# An antibody against a charged helical face of endoplasmic reticulum protein 29

An arginine projecting from a helix is the landmark of this site on endoplasmic reticulum protein 29 from Perkinsus olseni. The starting antibody Fv surrounded it with light-chain tyrosines and an asparagine, while the heavy chain covered neighbouring acidic loops. Every structure and binding effect described here came from computational prediction, not measurement.

The target sequence: MTIEWKRWRVALQRLVQEYFSSDSSERRAELLKEVKASSDQYKEHDLAKFYPTILEKVSVKGEEYCAKELTRITSMLDKTKDSINEDKREEMRGKTQVLNVCKAAAEAASKSGDEL

The starting design: VH: EVQLQQSGPELVQPGASVKISCKTSGYTFTSYIVHWVKQSHGKSLEWIGGIYPRNGTTSYKQSFKDKATLTVDKSSSTAYMELNSLTSEDSAVYYCATGYLAYWGQGTLVTVSA VL: DILLTQSPAILSVSPGERVSFSCRASQSVDNYLHWFQQRINGSPRLLIEYVFNLASGIPSRFSGSGSGTDFTLTINSVESEDIADYYCQQDEYDPDTFGSGTKLEIK

Backbone model:
């Protein structure tokens, strides 16, 4: 379990980092396909499903999507904690973990000067 | 400071085309969708479409698919919207916006004369 | 397309009064609901994003509440500079849509 758990996390996180490092729309499309395939390979892990969904949103909504979505979910969890059932809240917390990976990858790509 | 500076007002005849520019500064142009929004006189705002400058990917509201064409020029950090086959119903103020609609241009008035 | 219905069309209040703007969505938009102000001859200005979050530079007299289909923008003490049109907007579903708007008048 721990070895397989590390492999899925490393694989998906690395693909997300590579996505933001790429300027090519063709390369980003290839990486999104790889993220979907890798997510399907590791579908027994509860967070894997968020990776392709989040990157699909980035491709439509822009580079700031993960930071904005993280703001949205965080304020929802804070402001509505008694009105949402615990299963939904746990799913939202899981999504925030992947959104943090995405936000960090986007920030890292901006800092390194990986442009084009 | 983020700025979106739009081209000036257009007075045009029916059937003509216009191309509105939106020159941006103060942020990383390729990282944020540029949205275009129509506001007819005395009416609400209507989303036209958006363009992701990194790759030129566009999305359009269905009613504008045959009316508007969105492009970008990355070297000048400028977005463009071309409106074709103009009619009086196209007379409006047109805005560009970015940063999840946090930053707006000053608007471009298009008047289609009878 | 998600229809956002704002009511009433016109609010007329005195300075210092509390005012609330209603926005109803034709189906749930979660909290992908935002509020804009537009003064006469001005561009739209983001007031609140994701129901609750004040945009940068927006005074604390503005607040938002609601979820799902029913949303409210509140000004707890109206000032003369608040004369404007107010719009809600959703971006949960494509295409993005704006509400019909509410005009705020100060007596």
């Amino acid at each position: 379990m721990t070895i397989e758990w590390k492999r899925w996390r490393v694989a998906l996180q690395r693909l997300v980092q590579e996505y933001f490092s790429s300027d090519s729309s063709e390369r980003r499309a290839e990486l999104l396909k790889e993220v979907k395939a890798s997510s399907d390979q590791y579908k027994e892990h509860d967070l894997a499903k968020f990776y392709p969904t989040i990157l699909e949103k980035v491709s439509v909504k822009g580079e700031e999507y993960c930071a904005k979505e993280l703001t949205r979910i965080t304020s929802m969890l804070d402001k509505t904690k008694d009105s949402i059932n615990e299963d939904k809240r746990e799913e939202m917390r899981g999504k925030t973990q992947v959104l943090n990976v995405c936000k960090a990858a986007a920030e890292a790509a901006s800092k390194s000067g990986d442009e084009l | 400071e983020v700025q979106l500076q739009q081209s000036g007002p257009e007075l045009v005849q029916p059937g003509a085309s216009v191309k509105i520019s939106c020159k941006t500064s103060g942020y990383t142009f390729t990282s944020y969708i540029v949205h275009w929004v129509k506001q007819s006189h005395g009416k609400s705002l209507e989303w036209i479409g958006g363009i992701y400058p990194r790759n030129g990917t566009t999305s359009y509201k269905q009613s504008f698919k045959d009316k508007a064409t969105l492009t970008v020029d990355k070297s000048s950090s400028t977005a463009y919207m071309e409106l074709n086959s103009l009619t009086s119903e196209d007379s409006a103020v047109y805005y560009c916006a970015t940063g999840y609609l946090a930053y707006w241009g000053q608007g471009t008035l298009v008047t289609v004369s009878a | 397309d998600i229809l956002l219905t704002q009511s009433p069309a016109i609010l007329s209040v005195s300075p210092g009064e509390r005012v609330s703007f209603s926005c109803r969505a034709s189906q749930s938009v979660d909290n992908y609901l935002h509020w804009f102000q537009q003064r006469i001859n001005g561009s739209p200005r983001l007031l609140i994003e994701y129901v609750f979050n004040l945009a940068s530079g927006i005074p604390s007299r503005f607040s938002g509440s609601g979820s799902g289909t029913d949303f409210t923008l509140t000004i707890n003490s109206v000032e003369s500079e608040d004369i404007a049109d107010y719009y809600c907007q959703q971006d949960e579903y494509d295409p993005d849509t704006f509400g019909s708007g509410t005009k705020l008048e100060i007596k």

Residues are numbered sequentially along each chain, not by an antibody convention. Each variant was made from, and compared with, the best design so far, called the reference.

## The CDR-L2 and CDR-H2 flanks

Light-chain Y50Q+F52Q replaced Tyr50, which lay against the target's Lys68 and landmark Arg72, and Phe52, which rested on target Lys79. The variant was a far poorer predicted binder, with no reliable pose. Aromatic faces suit the long aliphatic stems of lysine and arginine, and flexible, polar glutamines probably offered less support.

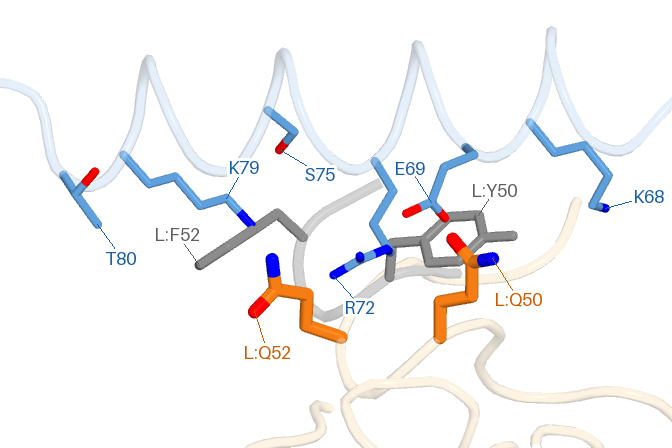
Light-chain Y50Q+F52Q near Lys68, Arg72 and Lys79, with old side chains gray, new ones orange and target residues blue. Throughout, dashed lines are the polar contacts of just the one model drawn; only those that persist from model to model count as bonds in the text.

Heavy-chain R54P removed an arginine that formed salt bridges with target Asp23 and Glu63, although it lay against the like-charged Arg28. This swap was predicted to be severely damaging, and the model could not place the antibody confidently. Proline cannot pair with carboxylates and may also have distorted the loop.

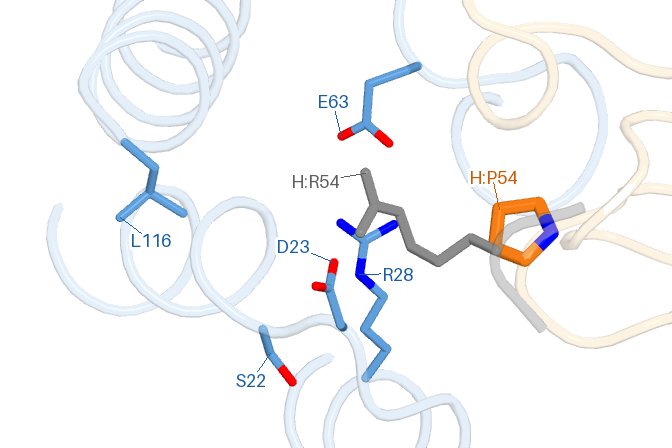
Heavy-chain R54P beside target Asp23, Arg28 and Glu63.

## The centre around Lys61

Heavy-chain Y100H+light-chain D91E altered the middle of the interface. Tyr100 had hydrogen-bonded to the backbone of target Lys61 and Tyr65 and leaned on Lys61, Glu64 and Lys68, while Asp91 made a backbone hydrogen bond to Lys61. The pair was predicted to be tolerated, leaving the reference unchanged. His100 kept only the Lys68 contact, but Glu91 formed a salt bridge with Lys61, which may have compensated.

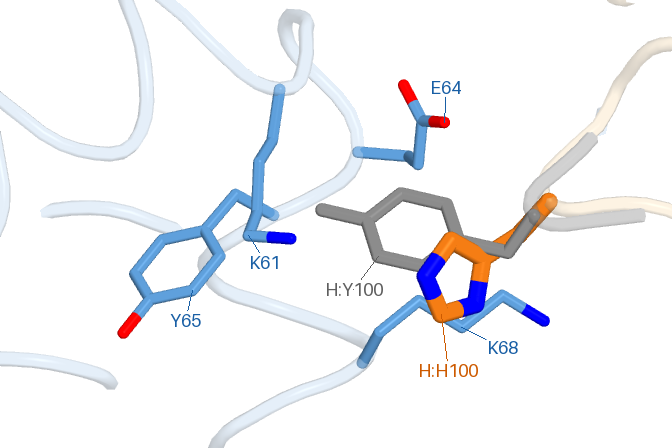
Heavy-chain Y100H among target Lys61, Glu64, Tyr65 and Lys68.

## Opposite the basic helix and the acidic loops

Light-chain Y50V alone exchanged the ring lying on target Lys68 and Arg72 for a short, branched side chain. A much poorer predicted binder resulted, lacking a dependable pose. Valine is hydrophobic but presumably too small to span both stems.

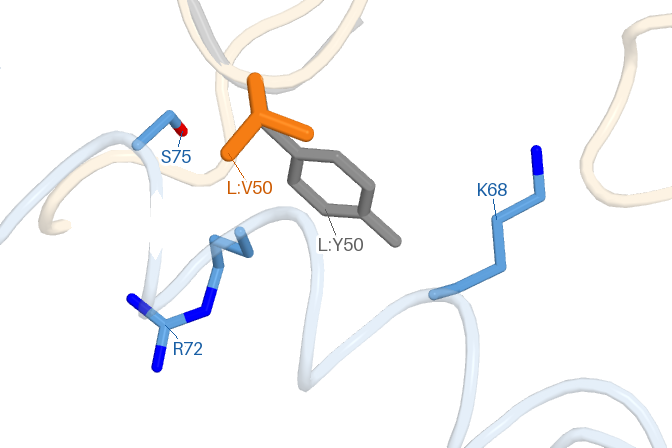
Light-chain Y50V, overlaid on the reference pose, near target Lys68 and Arg72.

Heavy-chain R54D+light-chain D94E reversed the charge facing target Asp23 and Glu63 and lengthened an aspartate that had no stable contact. The combination was predicted to be highly damaging, and the pose became uncertain. Asp54 might have suited target Arg28, but repulsion from the acidic residues plausibly dominated.

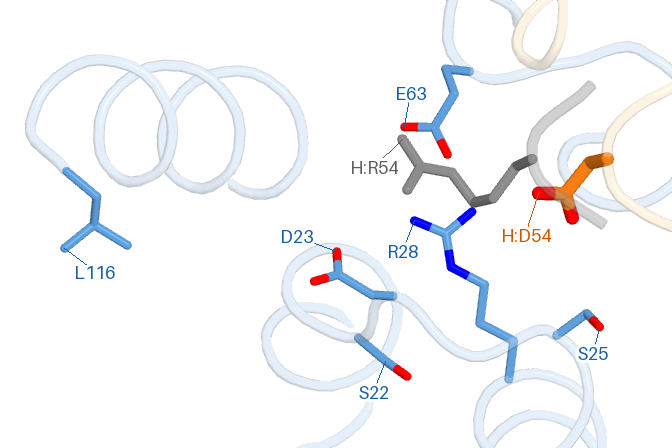
Heavy-chain R54D near target Asp23, Arg28 and Glu63.

Heavy-chain N55S+light-chain F52G shortened the asparagine touching target Ser25 and removed the ring on Lys79. This variant was a far poorer predicted binder, with no trustworthy placement. Both swaps took away contact surface, and their shares could not be separated.

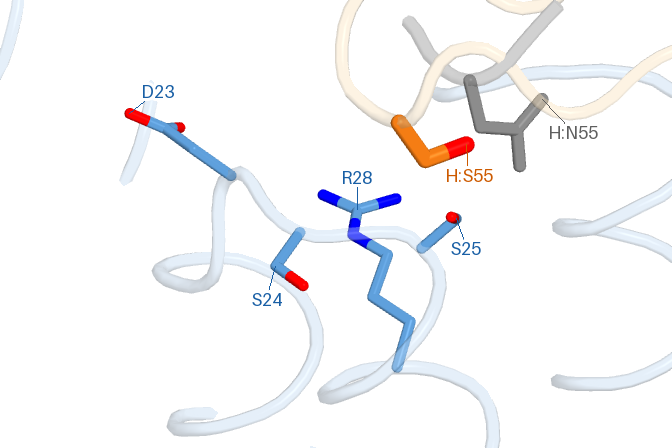
Heavy-chain N55S near target Asp23, Ser25 and Arg28.

Light-chain F52I changed only the residue resting on target Lys79. It was predicted to be very damaging, and no convincing complex emerged. Because isoleucine is also hydrophobic, the ring's flat shape or reach seemed to matter.

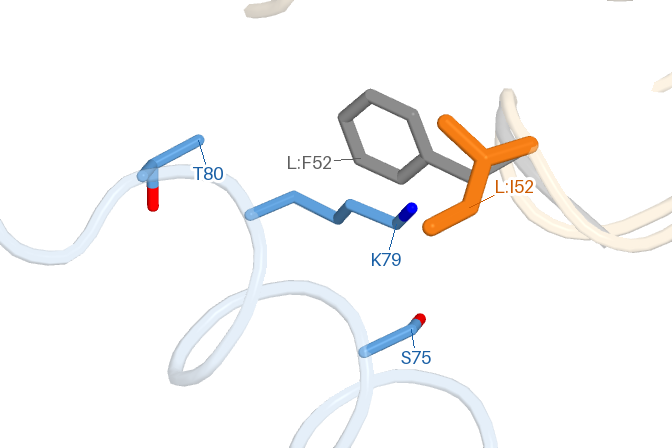
Light-chain F52I, overlaid on the reference pose, beside target Ser75 and Lys79.

Heavy-chain Y52W+R54D enlarged a tyrosine that touched target Ser59 and Gly62 and hydrogen-bonded to Glu63, while replacing the arginine paired with Asp23 and Glu63. The result was a much poorer predicted binder whose pose was unresolved. Losing Arg54 could account for that by itself, so little was learned about tryptophan.

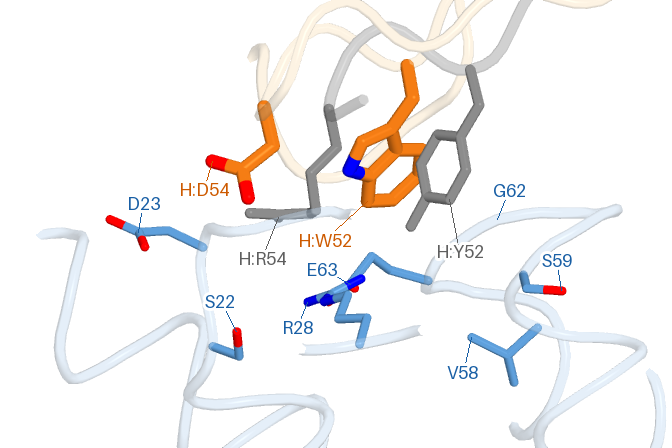
Heavy-chain Y52W+R54D near target Asp23, Ser59, Gly62 and Glu63.

## The CDR-H2 tip and the first CDR loops

Heavy-chain N55T replaced the asparagine against target Ser25. The swap was predicted to be advantageous, and this variant became the reference. Thr55 kept Ser25 and also touched Arg28, while heavy-chain Arg54 gave up its packing on Arg28 and settled against Asp23. Threonine's methyl group probably suited the arginine stem, and the adjustment may have eased the crowding of positive charges.

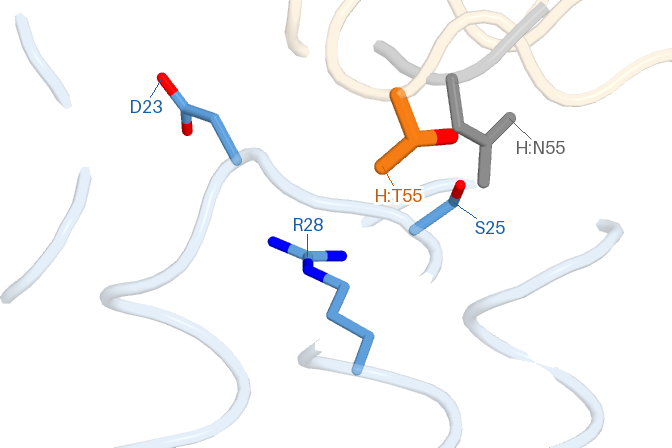
Heavy-chain N55T beside target Asp23, Ser25 and Arg28.

Heavy-chain Y32H+light-chain N31T changed a tyrosine resting on target Glu64 and an asparagine that touched Met76 and hydrogen-bonded to Arg72. The variant was a better predicted binder, and both swaps were carried forward. His32 added a hydrogen bond to Glu64, while Thr31 retained the Arg72 bond and the Met76 contact. A donor facing the carboxylate and a methyl near the methionine were both plausible benefits, but neither was tested alone.

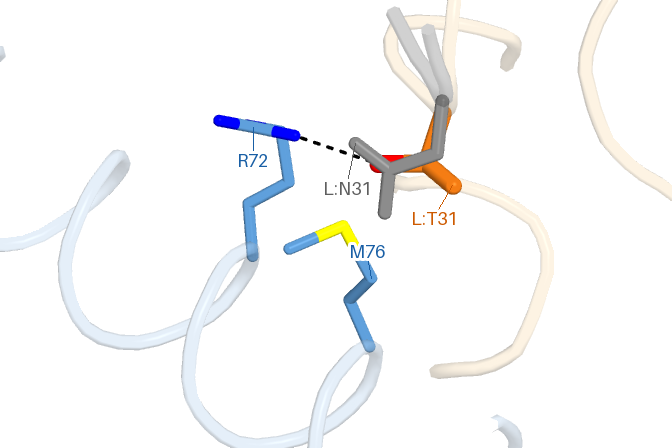
Light-chain N31T beside target Arg72 and Met76.

Heavy-chain S31K+light-chain T31N replaced a serine now hydrogen-bonded to target Glu63 and restored the asparagine facing Arg72 and Met76. Together they were predicted to be damaging. Lys31 only grazed Glu63 and Glu64, and although Asn31 still bonded to Arg72, light-chain Asp30 lost a salt bridge to that residue. Positive charge near the acidic loop apparently did not make up for the lost interactions.

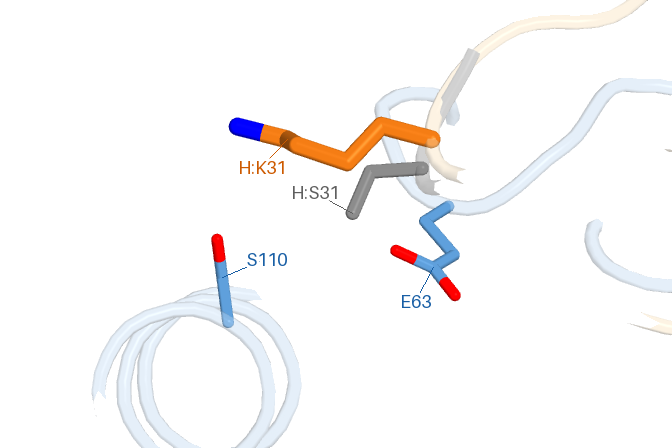
Heavy-chain S31K near target Glu63 and Ser110.

## Along Ser59 to Glu63

Light-chain D96Y replaced an aspartate that scarcely reached target Lys61. It was predicted to be tolerated and was not retained. Tyr96 hydrogen-bonded to Lys61, but an extra bond to an already engaged lysine seemed to add little.

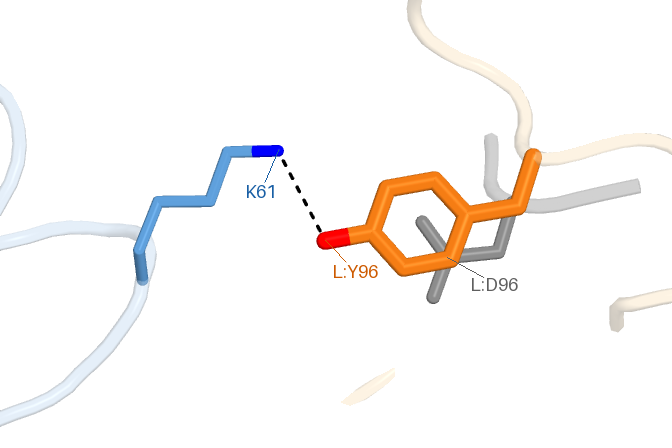
Light-chain D96Y beside target Lys61.

Heavy-chain Y52N+T55N changed the tyrosine, by then covering target Gly62 and hydrogen-bonded to Arg28 and Glu63, and the threonine on Ser25. The variant was neither a better nor a poorer predicted binder, and the reference stood. Both asparagines made only marginal contact. Heavy-chain Arg54 gained a hydrogen bond to the backbone of target Phe20, and light-chain Asp94 a salt bridge with Lys61, which perhaps offset the losses.

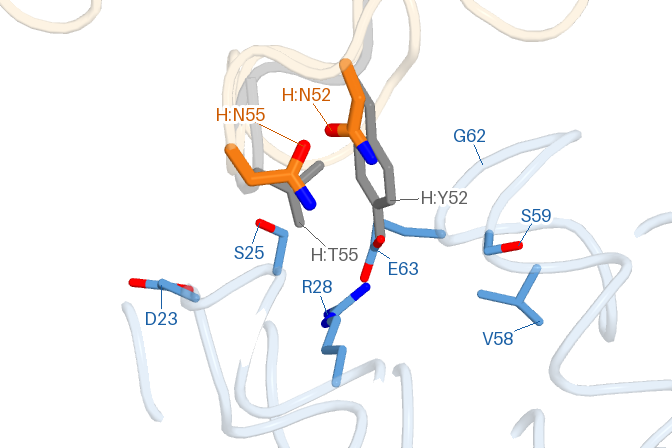
Heavy-chain Y52N+T55N near target Ser25, Arg28, Gly62 and Glu63.

Heavy-chain Y52R+light-chain T31G replaced that same tyrosine and stripped away the side chain meeting target Arg72 and Met76. This gave a poorer predicted binder. Arg52 turned to Val60 and the backbone of Ser59 instead of pairing with Glu63, and Gly31 barely reached the target. Either lost hold could have been responsible.

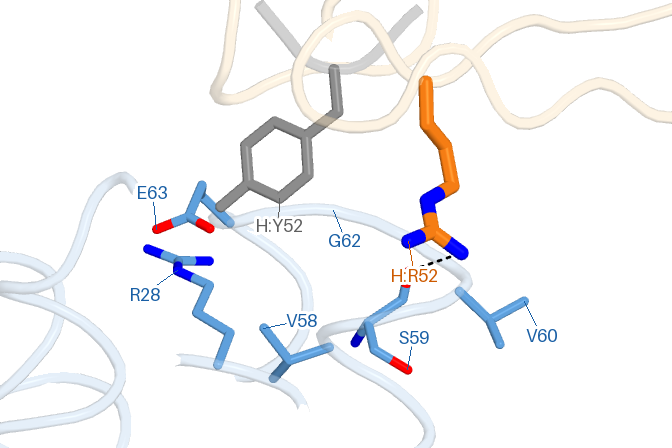
Heavy-chain Y52R near target Arg28, Ser59, Val60 and Glu63.

## The rim of the site

Heavy-chain T28L+light-chain Y50I changed a threonine brushing target Asp114 and the tyrosine on Lys68 and Arg72. The pair was predicted to be damaging. Leu28 remained peripheral, while Ile50 touched Thr71 and Arg72 but not Lys68. That loss was consistent with position 50 needing a broad ring, though the swaps were not separated.

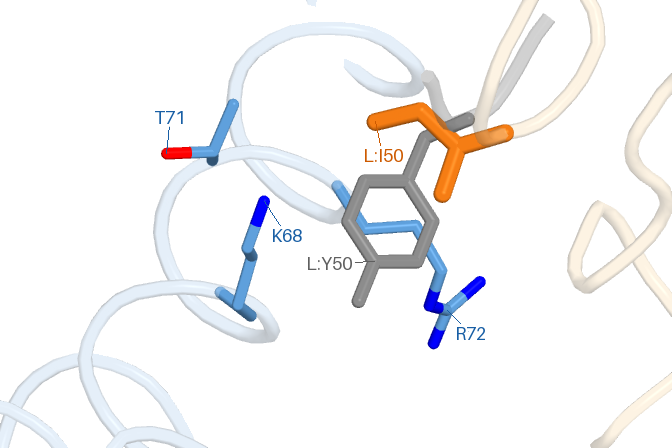
Light-chain Y50I near target Lys68, Thr71 and Arg72.

Heavy-chain T55L+T57Y enlarged two threonines, the first against target Ser25 and the second just short of Ser25 and Ser59. A better predicted binder emerged and became the reference. Leu55 lay against Ser25 and Arg28, Tyr57 spanned Ser25 and Ser59, and heavy-chain Tyr27 and His32 picked up target Leu116. Together the larger side chains probably filled out a loosely packed edge.

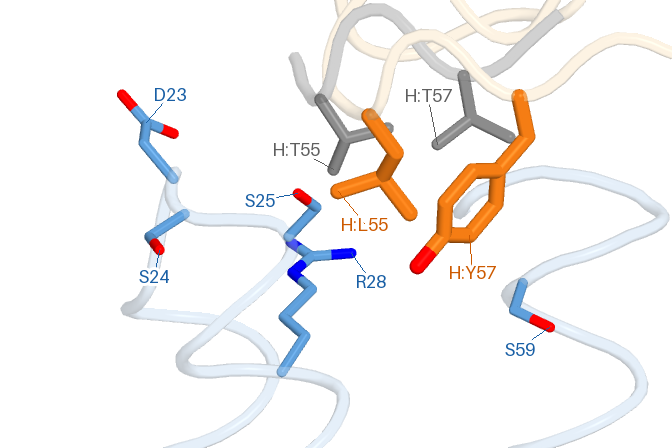
Heavy-chain T55L+T57Y near target Ser25, Arg28 and Ser59.

## CDR-H3 and CDR-L3

Heavy-chain Y100L+light-chain D96T replaced the tyrosine that bonded to the target's Lys61 backbone and lay on Lys61, Glu64 and Lys68, along with the aspartate skimming Lys61. These swaps were predicted to be tolerated and were not adopted. Leu100 preserved the packing and made a backbone hydrogen bond with Glu64, while Thr96 had no lasting contact. The tyrosine hydroxyl therefore appeared dispensable.

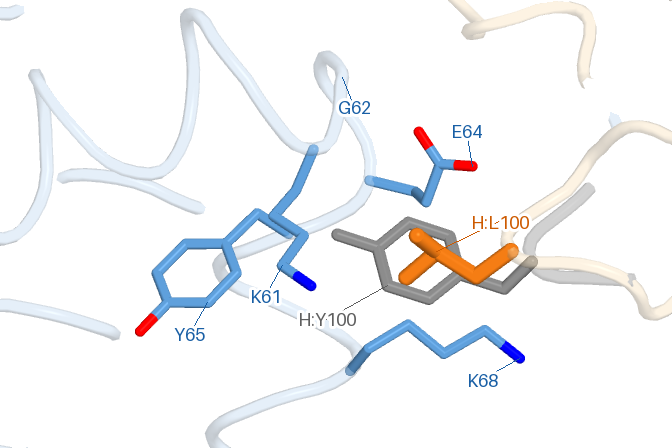
Heavy-chain Y100L among target Lys61, Glu64 and Lys68.

## The assembled interface

The best design carried heavy-chain Y32H+T55L+T57Y and light-chain N31T. It was a far better predicted binder than the start, with a confidently modelled interface.

Its sequence: VH: EVQLQQSGPELVQPGASVKISCKTSGYTFTSHIVHWVKQSHGKSLEWIGGIYPRLGYTSYKQSFKDKATLTVDKSSSTAYMELNSLTSEDSAVYYCATGYLAYWGQGTLVTVSA VL: DILLTQSPAILSVSPGERVSFSCRASQSVDTYLHWFQQRINGSPRLLIEYVFNLASGIPSRFSGSGSGTDFTLTINSVESEDIADYYCQQDEYDPDTFGSGTKLEIK

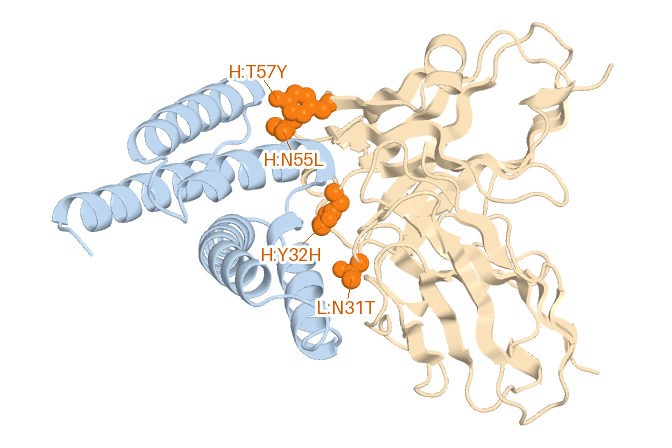
The whole final complex, with the target pale blue, the binder pale orange and side chains that differ from the start as orange spheres.

## What the target asks of a binder

The predictions favor aromatic rings at light-chain 50 and 52, laid along target Lys68, Arg72 and Lys79, and an arginine at heavy-chain 54 to pair with Asp23 and Glu63. They argue against glutamine or aliphatic replacements for those rings, and against proline or aspartate in place of that arginine. Light-chain Tyr32 on target Glu69 and Arg72, and Glu49 on Lys68, persisted but were never varied.

Around these anchors, the predictions favor hydrogen-bonding groups at heavy-chain 31 and 32 for target Glu63 and Glu64, and threonine at light-chain 31 for Arg72 and Met76. They also favor nonpolar surface at heavy-chain 55 and a tyrosine at 57, covering target Ser25, Arg28 and Ser59. Apart from Thr55, the improving swaps came in pairs, so their individual worth is uncertain.

Heavy-chain 100 and light-chain 91 and 96 appeared more permissive, and heavy-chain 52 accepted asparagine in one pairing. Variants that put lysine at heavy-chain 31 or arginine at heavy-chain 52 were poorer predicted binders, so positive charge appears useful only where it is positioned to meet a carboxylate.